# Reading an antibody interface with an HMA domain

The starting design is an antibody Fv bound, in its model, to an HMA domain-containing protein from Gammaproteobacteria.

Target: MNTLHFYVNSDIDADRLTFVKADLMAMSHVRNVEIGKGSPRELMIDVDEHSNMTMSLLDHLNDVGLKAEISYS

Starting design: VH: EVQLVESGGGLVQPGGSLRLSCATSGFTDDDPIMSWVRQPPGKALEWLGFIEDGTDGSTTEYSASVKGRFSISRDNSQSILYLQMNTLRAEDSATYYCARTGKEPPQMDYWGQGTSVTVSS VL: DIVMTQSPSSLAVSAGEKVTMSCKSSQSLGLPNNGKNFLAWYQQKPGQSPKLLIYWASTRYSGVPDRFTGSGSGTDFTLTINGVQAEDLAVYYCKQSYSFTTFGGGTKLELK

A model of the two together, with the target as the first chain:
């Protein structure tokens, strides 16, 4: 289990949060999604070990409008 | 059956405080994001804030109109959502609704019946 | 905040007529790549809480009659009622949830 960290914009509505969490959880190898407080907001995604999901998740997060950047982890 | 029931509304003086409750039932195992929305008499709906799932460390967000005065909390063990309103003003007079965000669709799909708050001298 | 502007503020029509109402947002409500618009329509009948009618700009919520049609994208959206019935008397609100939720000012529908 690897946890990937992203920074995302902080003005995300409840409807969009709910959509994004469900959308991410439907992706292969994604096991958990948590969205933290703050500005920028931190998004923590648990994935299967050796799944190499970082770039596909980054692309997907930007496709759903979250303006994501990879966070150090 | 999904149900939301607000309570705790009433008459309060300016500067006063009031806590609203929203009893929920019929939800699945998920703890959906819950929102408060108000409507002054004869006026449009105004979103106030939301609280994410969980009872510990739950994230809240607020509209600028109430930030710093209102706080949202939840007790998932009792299936109750709260709105604590402090430093009340006449413009806070409204019907207050709780609403949940469904998953399919990700929208406010269930609303309570509302509870009335009147802020008056 | 994303400002939602509805027009007209009220209208009166005869039963069976077609009604069109407008909702405009100050920013695009569509996702960058797939174009899903976080725009919904709610119906509020006198003395009742709001009910979801349309989501993603054009998808009818479960149980909503076919006479309700949502359309538009980006910043310009329309709700159409084809063949208004007495039970449609309500105020109609558009809601954006691309950013923190804001509602339009509402369009009140009355029968002549």
């Amino acid at each position: 289990m690897n946890t990937l960290h992203f920074y995302v914009n902080s003005d995300i509505d409840a409807d969009r949060l709910t959509f994004v969490k469900a959308d991410l959880m439907a992706m292969s190898h994604v096991r958990n999604v948590e969205i933290g407080k703050g500005s920028p907001r931190e998004l923590m995604i648990d994935v299967d070990e050796h799944s190499n999901m970082t770039m596909s998740l980054l692309d997907h997060l930007n496709d759903v409008g979250l303006k994501a950047e990879i966070s150090y982890s | 059956e999904v149900q939301l029931v607000e309570s705790g509304g009433g008459l309060v003086q300016p500067g006063g405080s009031l806590r609203l409750s929203c009893a929920t039932s019929g939800f699945t195992d998920d703890d959906p994001i819950m929102s408060w929305v108000r409507q002054p008499p004869g006026k449009a709906l105004e979103w106030l804030g939301f609280i994410e799932d969980g009872t510990d460390g739950s994230t809240t967000e607020y509209s600028a109109s109430v930030k710093g005065r209102f706080s949202i909390s939840r007790d998932n063990s009792q299936s109750i959502l709260y709105l604590q309103m402090n430093t009340l003003r006449a413009e806070d007079s409204a019907t207050y609704y709780c609403a949940r965000t469904g998953k399919e669709p990700p929208q406010m799909d269930y609303w309570g019946q509302g509870t009335s708050v009147t802020v008056s001298s | 905040d994303i400002v939602m502007t509805q027009s007209p503020s009220s209208l009166a029509v005869s039963a069976g007529e077609k009604v069109t109402m407008s909702c405009k947002s100050s920013q695009s409500l569509g996702l960058p790549n797939n174009g899903k618009n976080f725009l919904a329509w709610y119906q509020q009948k006198p003395g009742q809480s709001p009910k979801l009618l349309i989501y993603w700009a054009s998808t009818r919520y479960s149980g909503v009659p076919d006479r309700f049609t949502g359309s538009g994208s980006g910043t310009d959206f329309t709700l159409t009622i084809n063949g208004v019935q007495a039970e449609d008397l309500a105020v109609y609100y558009c809601k954006q949830s691309y950013s923190f939720t804001t509602f339009g000012g509402g369009t009140k529908l009355e029968l002549k």

Numbering runs sequentially along each chain. Binder residues are marked VH or VL, and unmarked residues belong to the target. All structures are computed, and every effect on binding is a judgment from a prediction model, not a measurement.

The Fv surrounds the target helix containing A14 to F19. CDR-H3 meets D15, T18 and F19, while CDR-L1 covers F19 and reaches D63 to G65. CDR-L3 follows the loop from D11 to D13, and CDR-H2 extends toward K37 and R41.

## VH T59I

Q: VH T59, in CDR-H2, packs against K37. What does T to I at position 59 do?

A: Predicted binding is improved, and this mutant becomes the best design so far. VH I59 keeps K37 and adds the strand residue I35, probably because a larger nonpolar side chain covers more of this surface. The salt bridge to R41 also passes from VH E52 to VH E61.

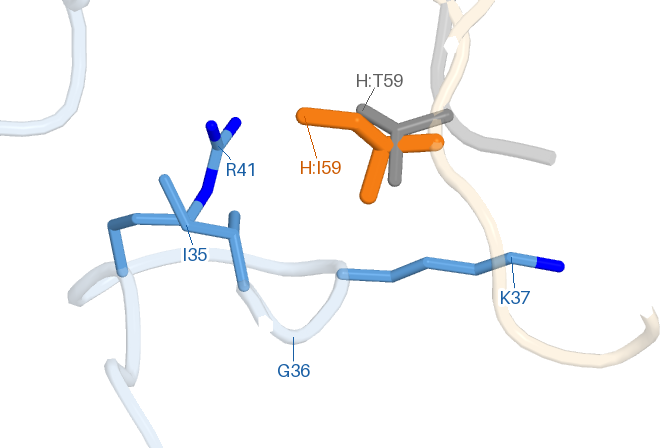
VH T59I beside I35, G36, K37 and R41, with the old side chain gray, the new one orange and target residues blue. Dashes in these pictures mark polar contacts in a single prediction; the text counts only contacts that most of the models share.

## VH T101R

Q: VH T101, in CDR-H3, hydrogen-bonds to D15 and rests against D15 and T18. How does T to R at position 101 fare?

A: It scores far below the best design so far, with no reliable pose. Arginine complements D15 in charge but may be too long to fit against the helix.

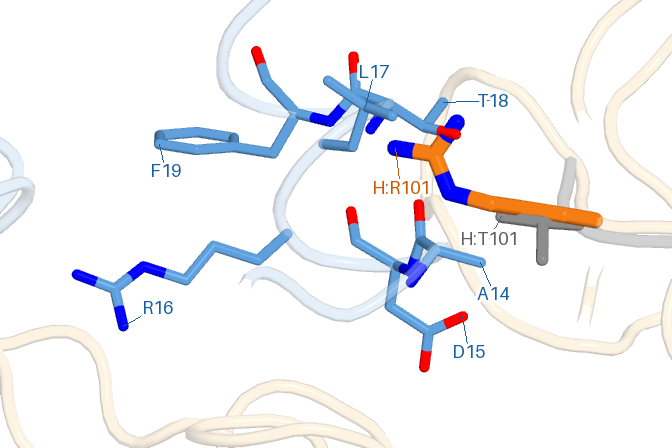
VH T101R laid onto the earlier pose, beside A14 through F19.

## VH I33P

Q: VH I33, in CDR-H1, touches A14 and L17. What follows from I to P at position 33?

A: The edit is computed to be favorable and is kept. VH P33 touches only A14, but VH T55 gains a backbone-to-backbone hydrogen bond with I35 and contact with M44, while VH I59 adds G36. The compact proline may let CDR-H2 settle against the strand.

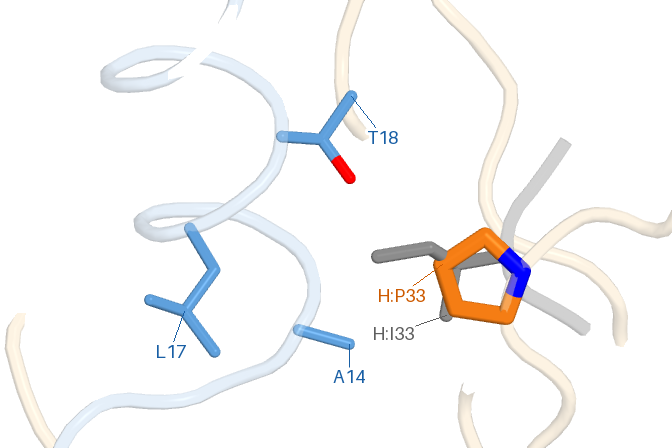
VH I33P near A14, L17 and T18.

## VL S97K

Q: VL S97, in CDR-L3, lies against D13 and D15 and hydrogen-bonds to D15. What about S to K at position 97?

A: Predicted binding is greatly reduced. Lysine forms salt bridges with both aspartates, but the pose shifts, and VH P33 and VH F50 lose A14. Making room for the long side chain apparently costs more than the charge pairing returns.

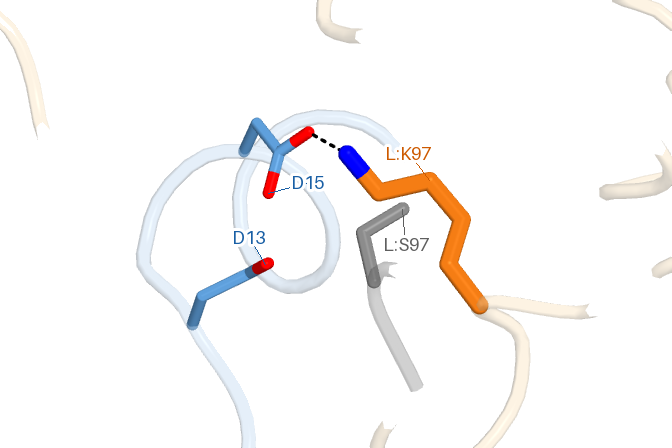
VL S97K with D13 and D15.

## VH G57R

Q: VH G57, in CDR-H2, only grazes K37. Does G to R at position 57 matter?

A: Predicted binding is essentially unchanged, so glycine stays. Arginine forms a salt bridge with E34, but VH T55 loses its contacts with I35 and M44. The gains and losses may cancel.

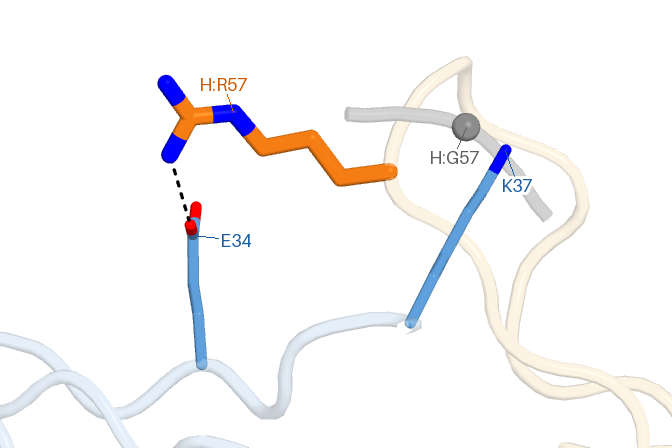
VH G57R near E34 and K37.

## VL L31E

Q: VL L31, in CDR-L1, packs against F19. How does L to E at position 31 compare?

A: It is predicted to impair binding. Glutamate only brushes R16, F19 and V64, and CDR-L3 loses some contact with D11 and D13. A charged group is probably a poor cover for the F19 ring.

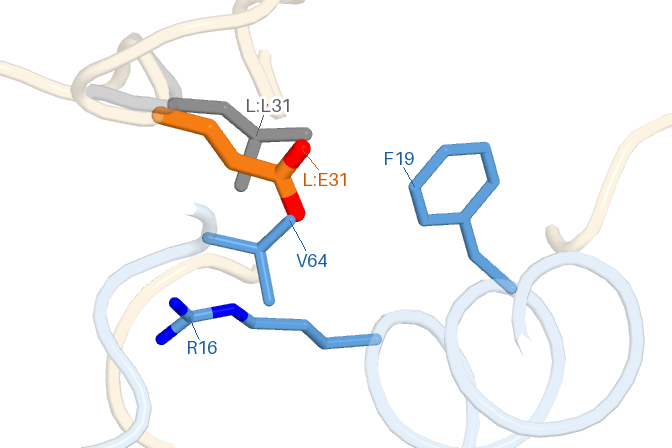
VL L31E beside R16, F19 and V64.

## VH P106L

Q: VH P106, in CDR-H3, sits against D15, T18 and F19. What happens with P to L at position 106?

A: The mutant scores far below the best design so far and has no dependable pose. Proline likely provides a loop shape or close fit that leucine cannot.

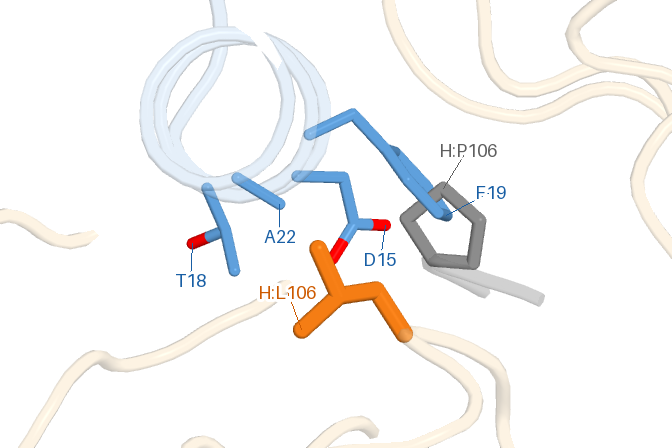
VH P106L with D15, T18, F19 and A22.

## VH P33D, VH I59D, VH P106R and VL Y98D

Q: This mutant combines VH edits P to D at position 33, I to D at position 59 and P to R at position 106 with the VL edit Y to D at position 98. The old residues touch, respectively, A14, I35 to K37, the D15/T18/F19 face and R16. What is the result?

A: The combination is computed to be highly unfavorable, and its pose is uncertain. Putting charges at so many packing positions plausibly disrupts the interface, but no single edit can be blamed.

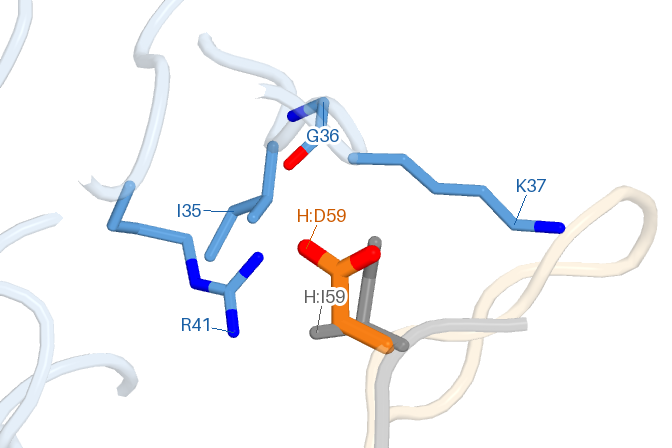
VH I59D laid onto the earlier pose, near I35, G36, K37 and R41.

## VH F50I

Q: VH F50, in CDR-H2, packs against D13 and A14. What does F to I at position 50 bring?

A: Predicted binding is sharply reduced, and the model cannot place the complex with confidence. Both residues are nonpolar, so the ring's size and flat shape probably matter.

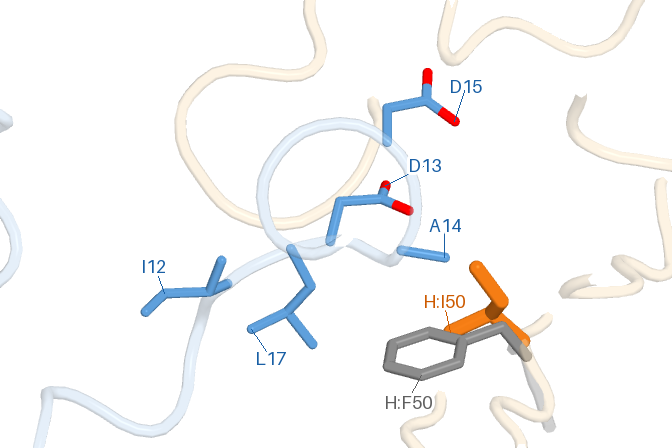
VH F50I laid onto the earlier pose, near I12, D13, A14, D15 and L17.

## VH E52L, VH K103E, VL L31I and VL N34T

Q: The VH edits are E to L at position 52 and K to E at position 103, and the VL edits are L to I at position 31 and N to T at position 34. Beforehand, VH E52 touches I35 and forms a salt bridge with K21, VH K103 grazes T18, VL L31 covers F19, and VL N34 has no lasting contact. How does the set do?

A: It scores above the best design so far, and all four edits carry forward. VH L52 keeps I35 without the salt bridge, and VL I31 covers both F19 and V64. VH E103 and VL T34 only skim T18 and V64, respectively. Better nonpolar packing is a plausible reason, though no edit is tested alone.

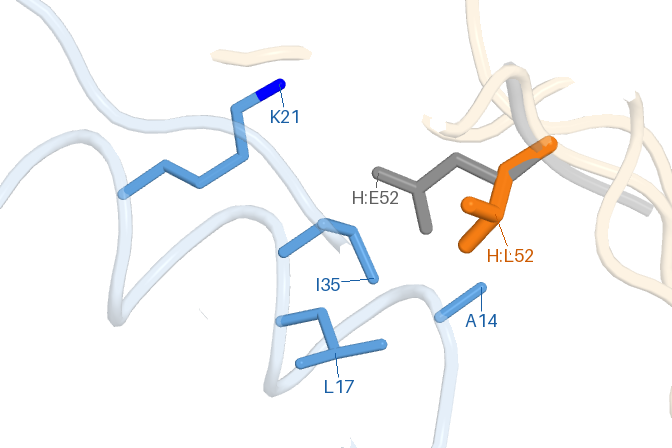
VH E52L with A14, L17, K21 and I35.

## VH G57R on the updated design

Q: VH G57 now has no consistent target contact. What does G to R at position 57 do here?

A: The mutant scores about level with the best design so far and is not kept. Arginine merely grazes K37, suggesting that this position is peripheral.

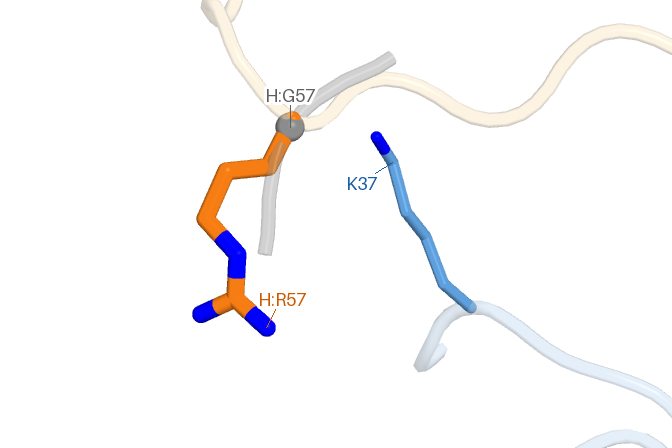
VH G57R near K37.

## VL G30A

Q: VL G30, in CDR-L1, makes no steady contact. What is the effect of G to A at position 30?

A: The edit is computed to be neutral, and glycine remains. Alanine makes no steady contact either, so its methyl group presumably has little to act on.

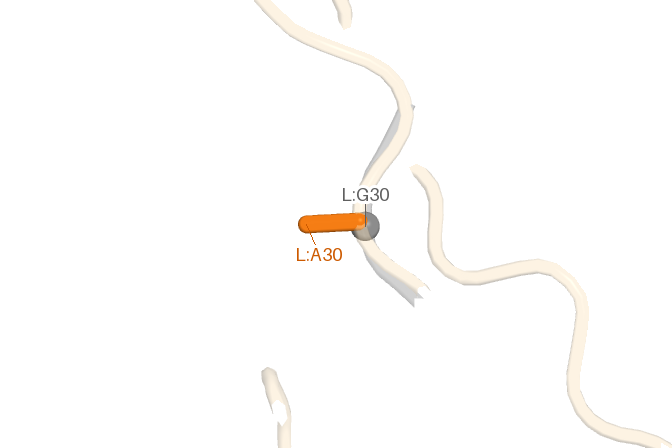
VL G30A, with no target residue close enough to draw.

## VL F38Y

Q: VL F38, in CDR-L1, packs against D15, R16 and F19. How does F to Y at position 38 fare?

A: Predicted binding is reduced. Tyrosine keeps R16 and F19 but loses D15, and VL Y98 loses a hydrogen bond to R16, although VL S99 gains one to D11. The added hydroxyl may crowd a snug site.

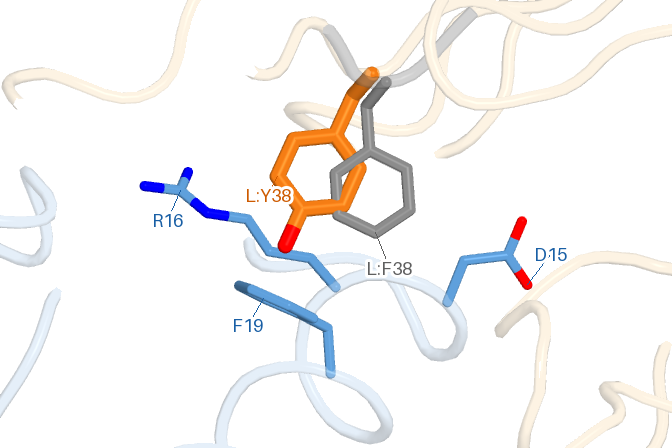
VL F38Y beside D15, R16 and F19.

## VL F100Y

Q: VL F100, in CDR-L3, rests on D11 and I12. What about F to Y at position 100?

A: Predicted binding is about the same, and phenylalanine stays. Tyrosine makes the same contacts, so this loop seems to leave room for the hydroxyl without rewarding it.

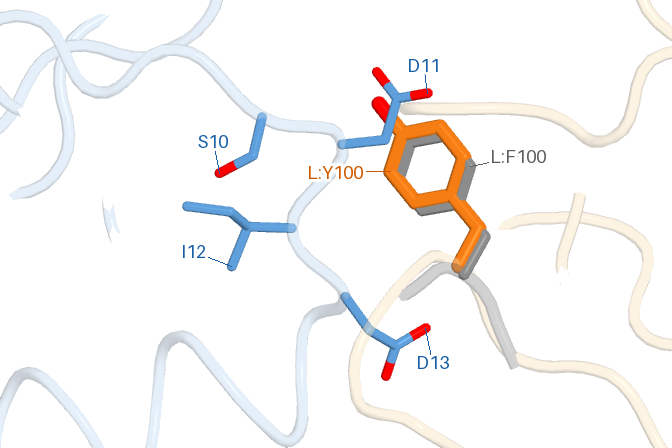
VL F100Y with S10, D11, I12 and D13.

## VH G54I

Q: VH G54, in CDR-H2, lightly touches I35. What comes of G to I at position 54?

A: The mutant scores on a par with the best design so far and is not adopted. Isoleucine packs against I35 and K37, and VH I59 gains R41. These added contacts do not explain the flat result.

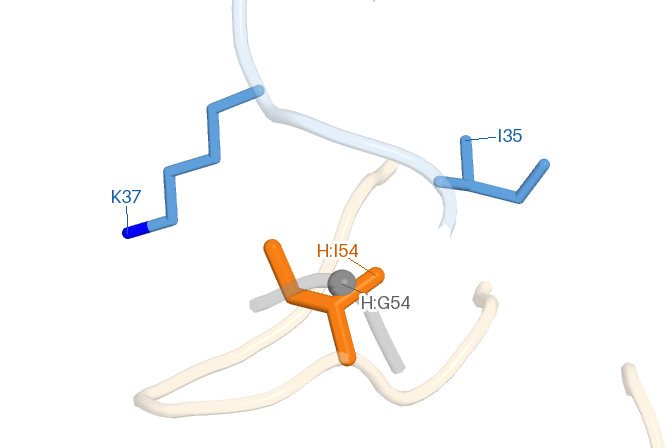
VH G54I beside I35 and K37.

## The best design overall

The best design carries VH I33P, E52L, T59I and K103E with VL L31I and N34T. It scores far above the start, and its interface is predicted with confidence.

Final design: VH: EVQLVESGGGLVQPGGSLRLSCATSGFTDDDPPMSWVRQPPGKALEWLGFILDGTDGSITEYSASVKGRFSISRDNSQSILYLQMNTLRAEDSATYYCARTGEEPPQMDYWGQGTSVTVSS VL: DIVMTQSPSSLAVSAGEKVTMSCKSSQSLGIPNTGKNFLAWYQQKPGQSPKLLIYWASTRYSGVPDRFTGSGSGTDFTLTINGVQAEDLAVYYCKQSYSFTTFGGGTKLELK

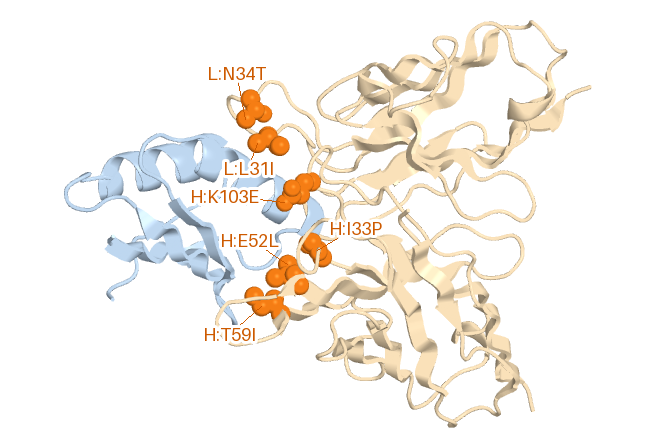
The final complex, with the target pale blue, the binder pale orange and side chains that differ from the start as orange spheres.

## What this target wants

The predictions favor a close fit around the helix, with compact VH P33, T101 and P106 and the phenylalanine rings of VH F50 and VL F38. F19 suits nonpolar cover from VL I31, F38 and W56. D15 takes hydrogen bonds from small polar VH T101 and VL S97, plus a salt bridge from VL K95. VL Y98 holds R16, and VL S99 to T101 follow D11 to D13, with either tested aromatic acceptable at VL position 100.

Around I35, the favored design uses aliphatic VH I59 and L52 and a backbone hydrogen bond from VH T55, while VH E61 pairs with R41.

The predictions argue against long basic replacements at VH position 101 or VL position 97, an acid at VL position 31, a hydroxyl on VL F38, and giving up VH F50 or P106. The larger side chains tried at VH positions 54 and 57 and VL position 30 bring no computed benefit.